# A nanobody against a DUF4404 domain-containing protein

The nanobody covered a mostly helical surface near the C-terminal end of its target, a DUF4404 domain-containing protein from unclassified Deltaproteobacteria. Leucines and a glycine lay there among charged and polar side chains. Every statement about binding here rests on calculations of structures and outcomes, not on experiments.

Target: MKKKHLHKTIKELRAELEKTQPADDHVRDHIQRLLLEIDMLSGEAEDIPLHRYQQFLERLKESLQHFEASHLPLTLAVGRVIDALSNMGI

Starting nanobody: QVQLQESGGGLVQAGGSLRLSCAASGYTHSLVRIGWYRQAPGKEREFVAAIIFRNFTYYADSVKGRFTISRDNAKNTVYLQMNSLKPEDTAVYYCAAVDDSDEYPRYWGQGTQVTVSS

Folding the sequences together gives this model.
């Protein structure tokens, strides 16, 4: 149940990342990095190591302040993934 | 309609501390994000700190380690504890919130002045 919810929030984050027009090169770089991280964490990999989720969480936390000023829908989508990871104990 | 009321601003010496409060009322949906922005004269409004969803906090780099955001859910109030204040922290501080309705509208308070003298 919690793992299924995490995958749903990641899918929603991917959709927001793909449709977002970045305000500058820094935002674009953060979007590109998160898309890569999501590809590495695809729902088909059932035994993803804990440290991969921890690295992803740190990347998400780093990106929030860069999205905040001009990308509210993306900020909320990132926040949902962070909340889902927290509910899994990560 | 959502109303946000800031308080706690004032004049303080560099190195000092202030605690800002933001009381929220008039909402019919949960506030999924609430936080602080600031605007110095002649500059654009900038992000300071926020709480998103239950209790995840995040900060602008310029205030990390000096400012702490917290929430009292029983009083629907968010606080910004500002320590080690610098003259460059001088600004009008605005509370802002996003509720859990369609399109996630953002609401702003009126602002409270913080002045840090050297």
């Amino acid at each position: 149940m919690k793992k299924k919810h995490l995958h749903k929030t990641i899918k929603e984050l991917r959709a927001e990342l793909e449709k977002t027009q970045p305000a500058d090169d820094h935002v674009r770089d953060h979007i590109q990095r998160l898309l890569l991280e999501i590809d590495m964490l695809s729902g088909e990999a059932e035994d993803i190591p804990l440290h991969r989720y921890q690295q992803f969480l740190e990347r998400l936390k780093e990106s929030l302040q860069h999205f905040e000023a001009s990308h509210l829908p993306l900020t909320l989508a990132v926040g949902r993934v962070i909340d889902a990871l927290s509910n899994m104990g990560i | 309609q959502v109303q946000l009321q800031e308080s706690g601003g004032g004049l303080v010496q560099a190195g000092g501390s202030l605690r800002l409060s933001c009381a929220a009322s008039g909402y019919t949906h949960s506030l999924v994000r609430i936080g602080w922005y600031r605007q110095a004269p002649g500059k654009e409004r900038e992000f300071v700190a926020a709480i998103i969803f239950r209790n995840f906090t995040y900060y602008a780099d310029s205030v990390k380690g000096r400012f702490t955001i917290s929430r009292d859910n029983a009083k629907n109030t968010v606080y910004l504890q500002m320590n080690s204040l610098k003259p460059e922290d001088t600004a009008v501080y605005y509370c802002a919130a996003v509720d859990d309705s369609d399109e996630y509208p953002r609401y702003w308070g009126q602002g409270t002045q913080v002045t840090v003298s050297s």

Numbering runs sequentially along each chain, without an antibody scheme. Initially, nanobody R33, Y37 and Y58 converged on target E68, while CDR2 stretched across target L64, L76 and G79 to D83. All mutations were in the nanobody, and each mutant was built from and compared with the working design, the best so far.

## R33Y/F53V/Y104D

R33Y/F53V/Y104D was computed to be favorable and became the working design. In CDR1, Y33 replaced a salt bridge to target E68 with a hydrogen bond and packing. In CDR2, the smaller V53 still lay against target G79 and R80 and added D83. In CDR3, D104 gave up the tyrosine's contacts with target L76 and R80, only grazing L72. No single mutation could be credited.

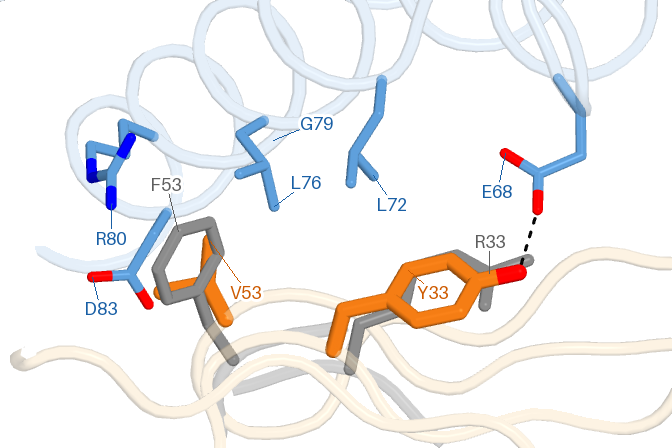
R33Y and F53V near target E68, G79, R80 and D83, with old side chains gray, new ones orange and target residues blue. Each close-up shows one of several predicted models, with close polar atoms joined by dashes; the text goes by what most predictions agree on, which may be fewer bonds.

## R54S/D100E/D104E

R54S/D100E/D104E was a much poorer predicted binder, with no reliable binding geometry. R54 had made a salt bridge to target D83 and a hydrogen bond to N87, probably beyond a short, neutral serine. However, CDR3 D100, which paired with target R80, and D104 changed too.

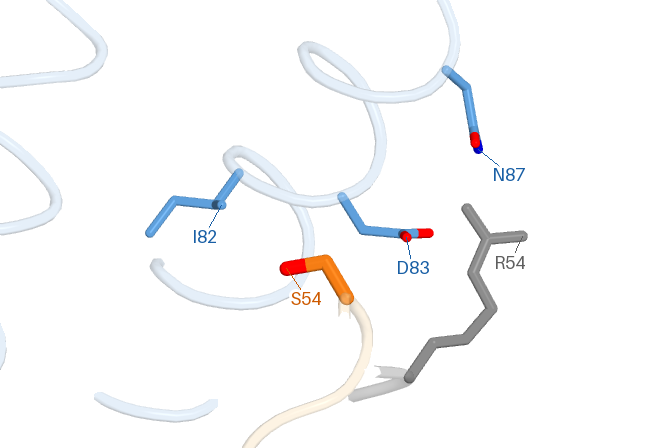
R54S beside target I82, D83 and N87.

## Y33M/F56L/Y58F

Y33M/F56L/Y58F was computed to be strongly unfavorable and could not be placed confidently. It removed the hydroxyls that Y33 and Y58 offered target E68, along with the CDR2 ring lying against target K61, L64 and I82.

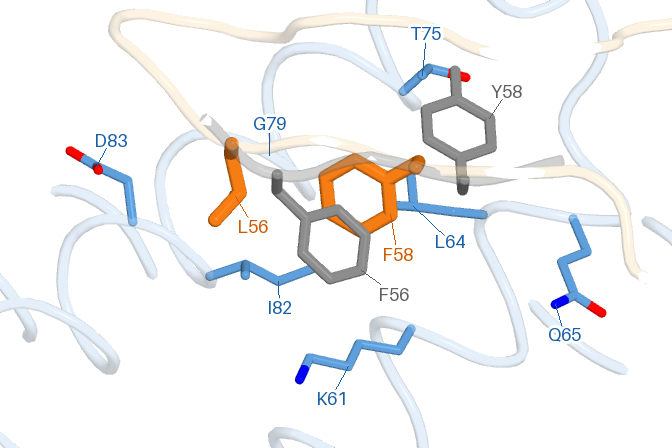
F56L and Y58F near target K61, L64 and I82.

## D100Y

D100Y alone gave a far poorer predicted binder whose position was uncertain. A bulky, neutral ring could not reproduce the salt bridge to target R80, suggesting that charge or size mattered here in this design.

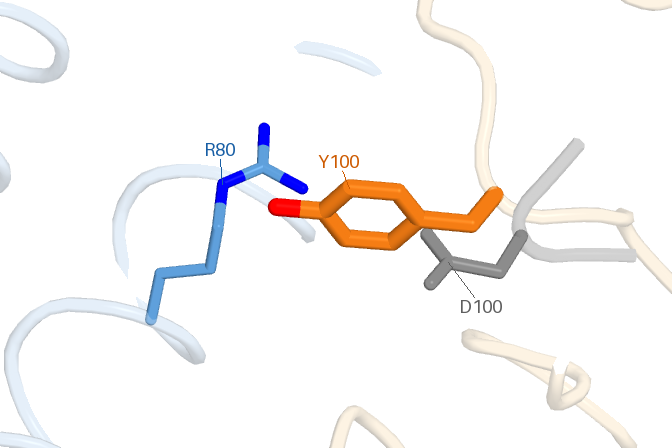
D100Y beside target R80.

## V53L/D100M/R106E

The calculations strongly disfavored V53L/D100M/R106E and yielded no dependable complex. Leucine added bulk against target G79, methionine removed the charge facing target R80, and glutamate reversed the charge of CDR3 R106, which had rested on target L72. Any of these could have contributed.

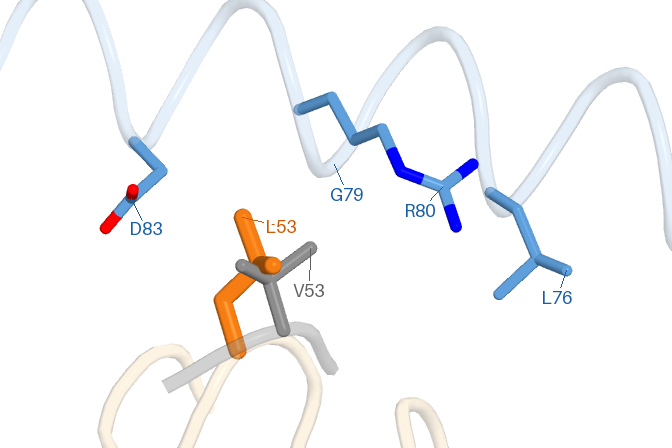
V53L near target G79, R80 and D83, with the mutant laid onto the earlier design's pose.

## R54K/F56L/R106I

R54K/F56L/R106I was also a much poorer predicted binder, lacking a settled orientation. Lysine kept the charge facing target D83 but not arginine's broad hydrogen-bonding group. The ring against target L64 and the arginine on target L72 disappeared as well.

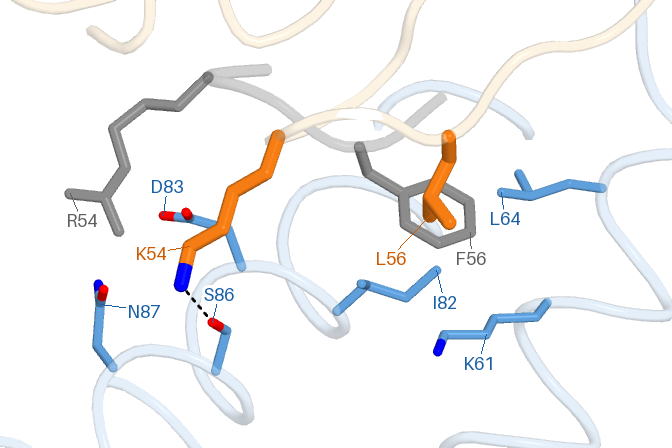
R54K and F56L near target K61, L64, I82, D83 and N87.

## H29D/L31I/T57A

H29D/L31I/T57A was computed to be highly unfavorable, with no trustworthy placement. None of these CDR1 and CDR2 residues had consistently touched the target, so contacts did not explain the result. Loop shape may have changed.

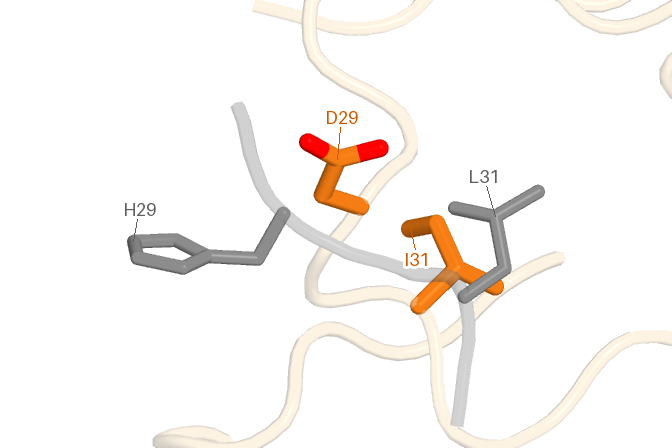
H29D and L31I laid onto the earlier design's pose, with no target residue close enough to draw.

## Y58V

Y58V made a far poorer predicted binder with no clear docking position. CDR2 Y58 had leaned on target L64 and E68 and hydrogen-bonded to the latter. Valine lacked both the reach and the polar tip for that role.

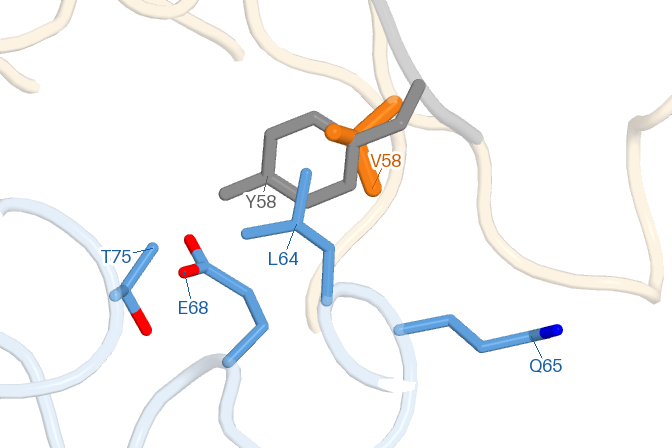
Y58V near target L64 and E68, with the mutant laid onto the earlier design's pose.

## Y33F

Y33F was computed to be strongly unfavorable, leaving the complex ill-defined. Only a hydroxyl was removed, which pointed to its hydrogen bond with target E68 as something the ring alone could not replace.

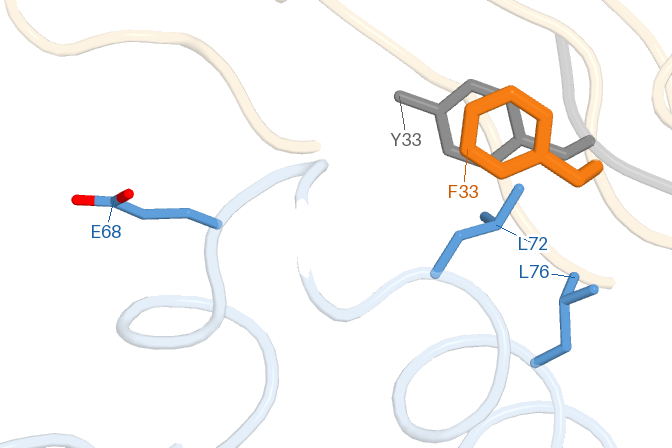
Y33F beside target E68, L72 and L76.

## R54Y/V98T/R106M

R54Y/V98T/R106M was a much poorer predicted binder, without a credible arrangement. Tyrosine could not form the salt bridge to target D83. Both CDR3 residues resting on target L72 changed too, with threonine bringing a polar group to that greasy contact.

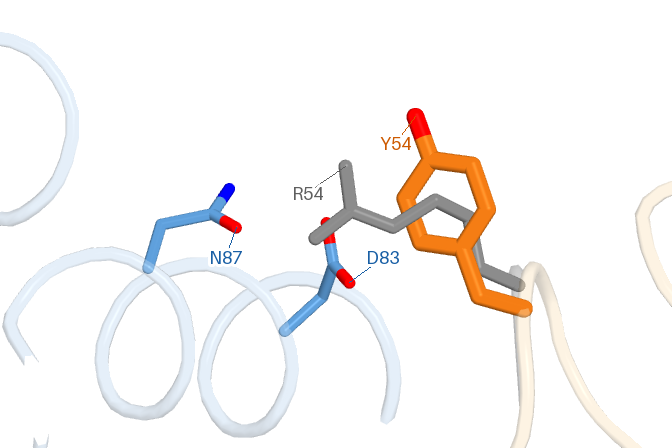
R54Y near target D83 and N87, with the mutant laid onto the earlier design's pose.

## Y58R

Y58R was computed to be very unfavorable, and its placement was unresolved. Although arginine could in principle pair with target E68, a flexible, charged chain apparently could not substitute for a phenol ring against target L64.

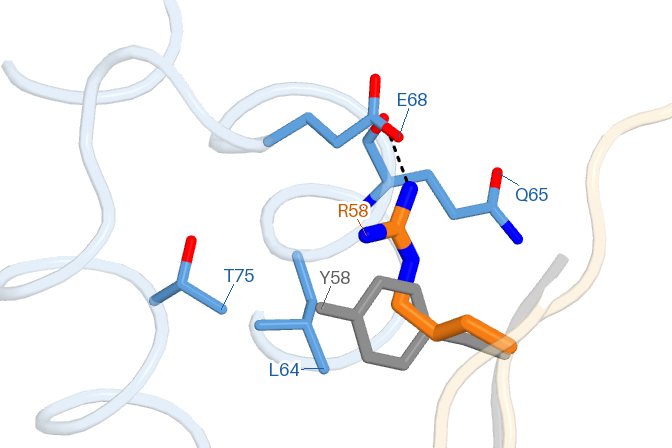
Y58R beside target L64, Q65 and E68.

## F56Y

F56Y was a better predicted binder and became the working design. The ring stayed against target K61, L64 and I82. The hydroxyl may have suited a partly exposed edge, but no new contact at this position explained the gain.

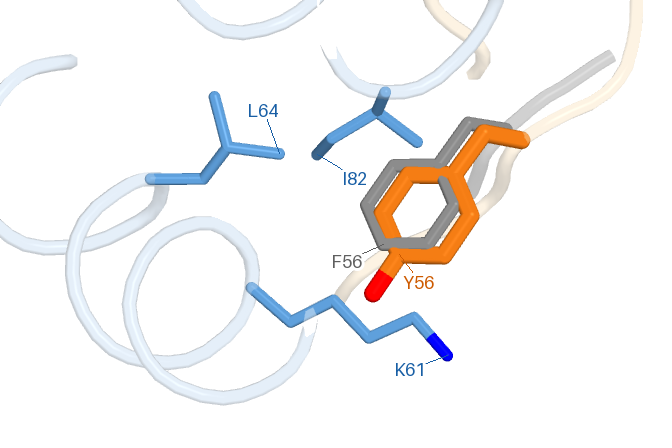
F56Y against target K61, L64 and I82.

## V32Y

V32Y proved strongly unfavorable in the calculations, with no convincing bound position. CDR1 V32 had only brushed target L76 and R80, and a large ring may have crowded that space or distorted the loop.

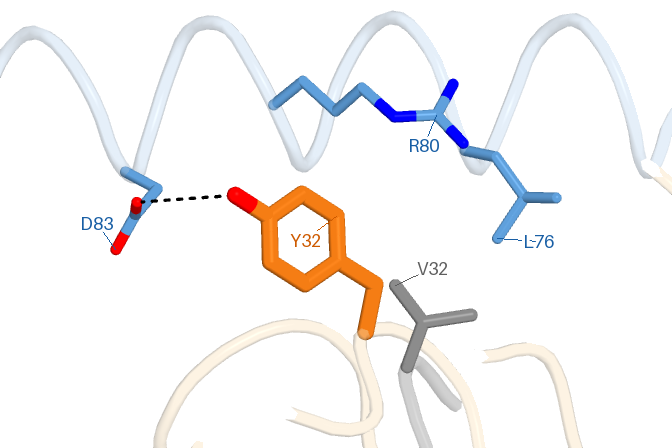
V32Y near target L76, R80 and D83.

## H29F/P105E/R106Y

H29F/P105E/R106Y was computed to be about neutral and was not kept. Y106 preserved the contact with target L72 and added a hydrogen bond to E68. E105 just reached target L72, and F29 made no lasting contact. Arginine at 106 was therefore replaceable in this combination.

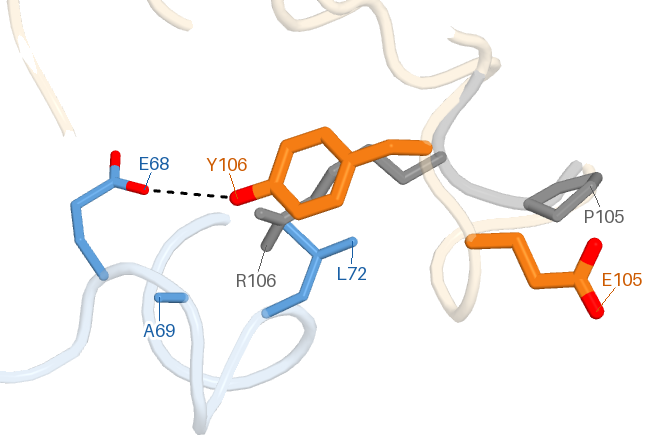
P105E and R106Y near target E68, A69 and L72.

## Y33W/Y58W/R106K

Y33W/Y58W/R106K was a far poorer predicted binder and had no reliable placement. The tryptophans were bulkier than the tyrosines and lacked their hydroxyls, probably disrupting the bonding around target E68. Lysine also altered the side chain on target L72.

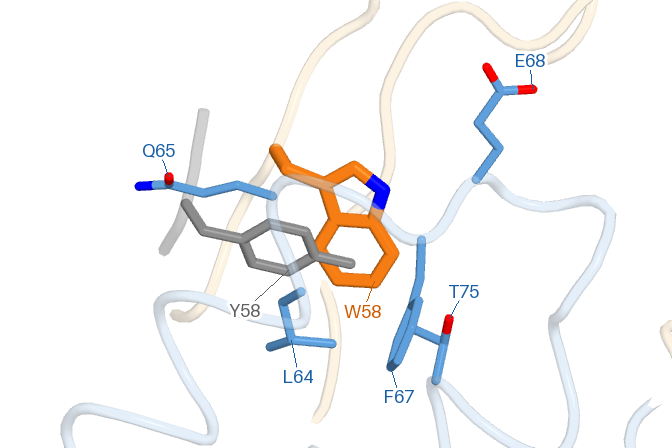
Y58W near target L64, Q65, F67 and E68.

## T57S/D100E/P105T

T57S/D100E/P105T was computed to be favorable and became the working design. None of these positions touched the target consistently before or after, as D100 had already lost its steady pairing with target R80. Elsewhere, framework Y37 gained packing against target E68, and R106 formed a salt bridge to it. The benefit may have come indirectly, through loop rearrangement.

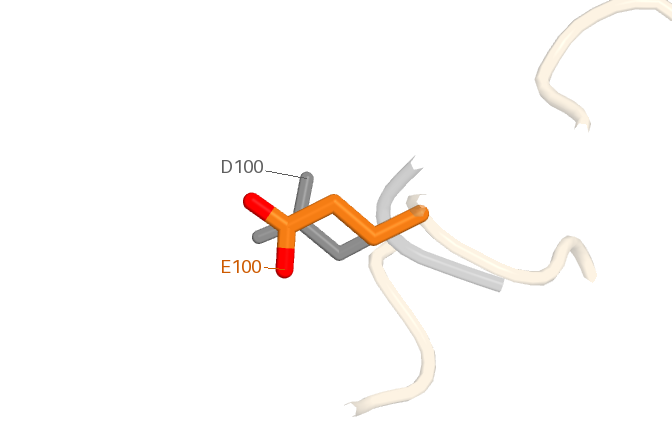
D100E, with no target residue close enough to draw.

## Y56K

Y56K gave a much poorer predicted binder. Lysine hydrogen-bonded to target S86 but abandoned K61, L64 and I82. Although Y33 gained contact with target L76, nanobody Y37, F47 and I52 lost packing against target E68, Q65 and G79, respectively. The ring seemed to help seat the wider interface.

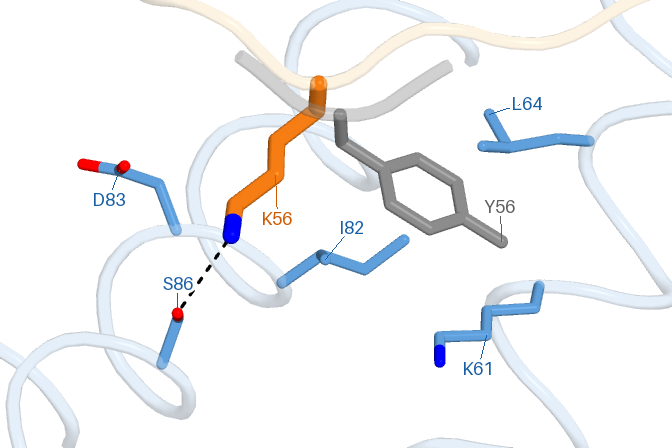
Y56K near target K61, L64, I82 and S86.

## I52L/R54K/Y59L

I52L/R54K/Y59L was computed to be strongly unfavorable. In CDR2, L52 retained target T75, L76 and G79 and added L64, while L59 lost a marginal contact with target Q65. K54 still touched target D83 but lost the salt bridge and the hydrogen bond to N87, a plausible cost. Nanobody F47 also left target Q65, and R106 lost its salt bridge to E68.

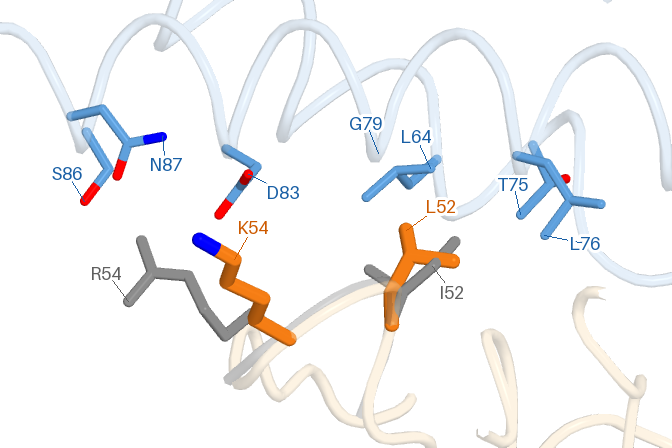
I52L and R54K near target L64, T75, L76, D83 and N87.

## Y33M/Y58A/R106I

Y33M/Y58A/R106I was a far poorer predicted binder. M33 only grazed target L72 and L76, and A58 scarcely reached L64. I106 lay against target A69 and L72, but none of the new residues bonded to E68. Nanobody Y37 lost its hold on that glutamate too, and F47 left target Q65. Hydrophobic contact apparently could not replace the polar network.

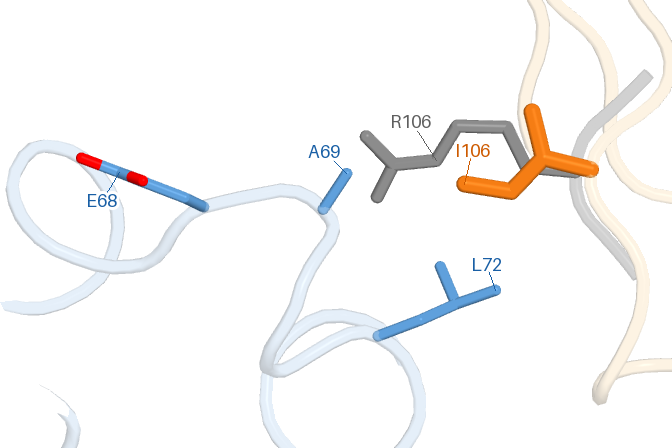
R106I near target E68, A69 and L72.

## The final design

The best design carried R33Y/F53V/F56Y/T57S/D100E/Y104D/P105T. It was a far better predicted binder than the start, with a confidently modelled interface.

Final nanobody: QVQLQESGGGLVQAGGSLRLSCAASGYTHSLVYIGWYRQAPGKEREFVAAIIVRNYSYYADSVKGRFTISRDNAKNTVYLQMNSLKPEDTAVYYCAAVDESDEDTRYWGQGTQVTVSS

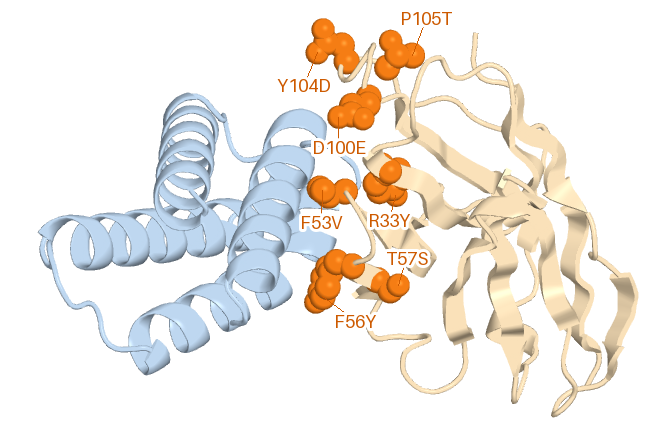
The final complex, with the target pale blue, the nanobody pale orange and side chains that differ from the start as orange spheres.

## What the predictions favor

The predictions favored surrounding target E68 with hydrogen-bond donors: nanobody Y33, Y37 and Y58, joined by a salt bridge from R106. Single mutations supported the hydroxyl at 33 and tyrosine over valine or arginine at 58. Target K61, L64 and I82 suited an aromatic residue at 56, preferably tyrosine.

Nanobody V32, I52, V53 and V98 supplied compact hydrophobic side chains over target L72, T75, L76 and G79, while framework F47 and D61 met target Q65. Charge pairs completed the interface, with nanobody R54 at target D83 and nanobody E103 at target R80. Every mutant replacing R54 fared much worse, although each carried other mutations.

The predictions argued against stripping donors from around target E68, putting lysine at nanobody position 56, or placing tyrosine at 32 or 100. Loop positions without direct contacts also called for care, since changing them moved predicted binding in both directions.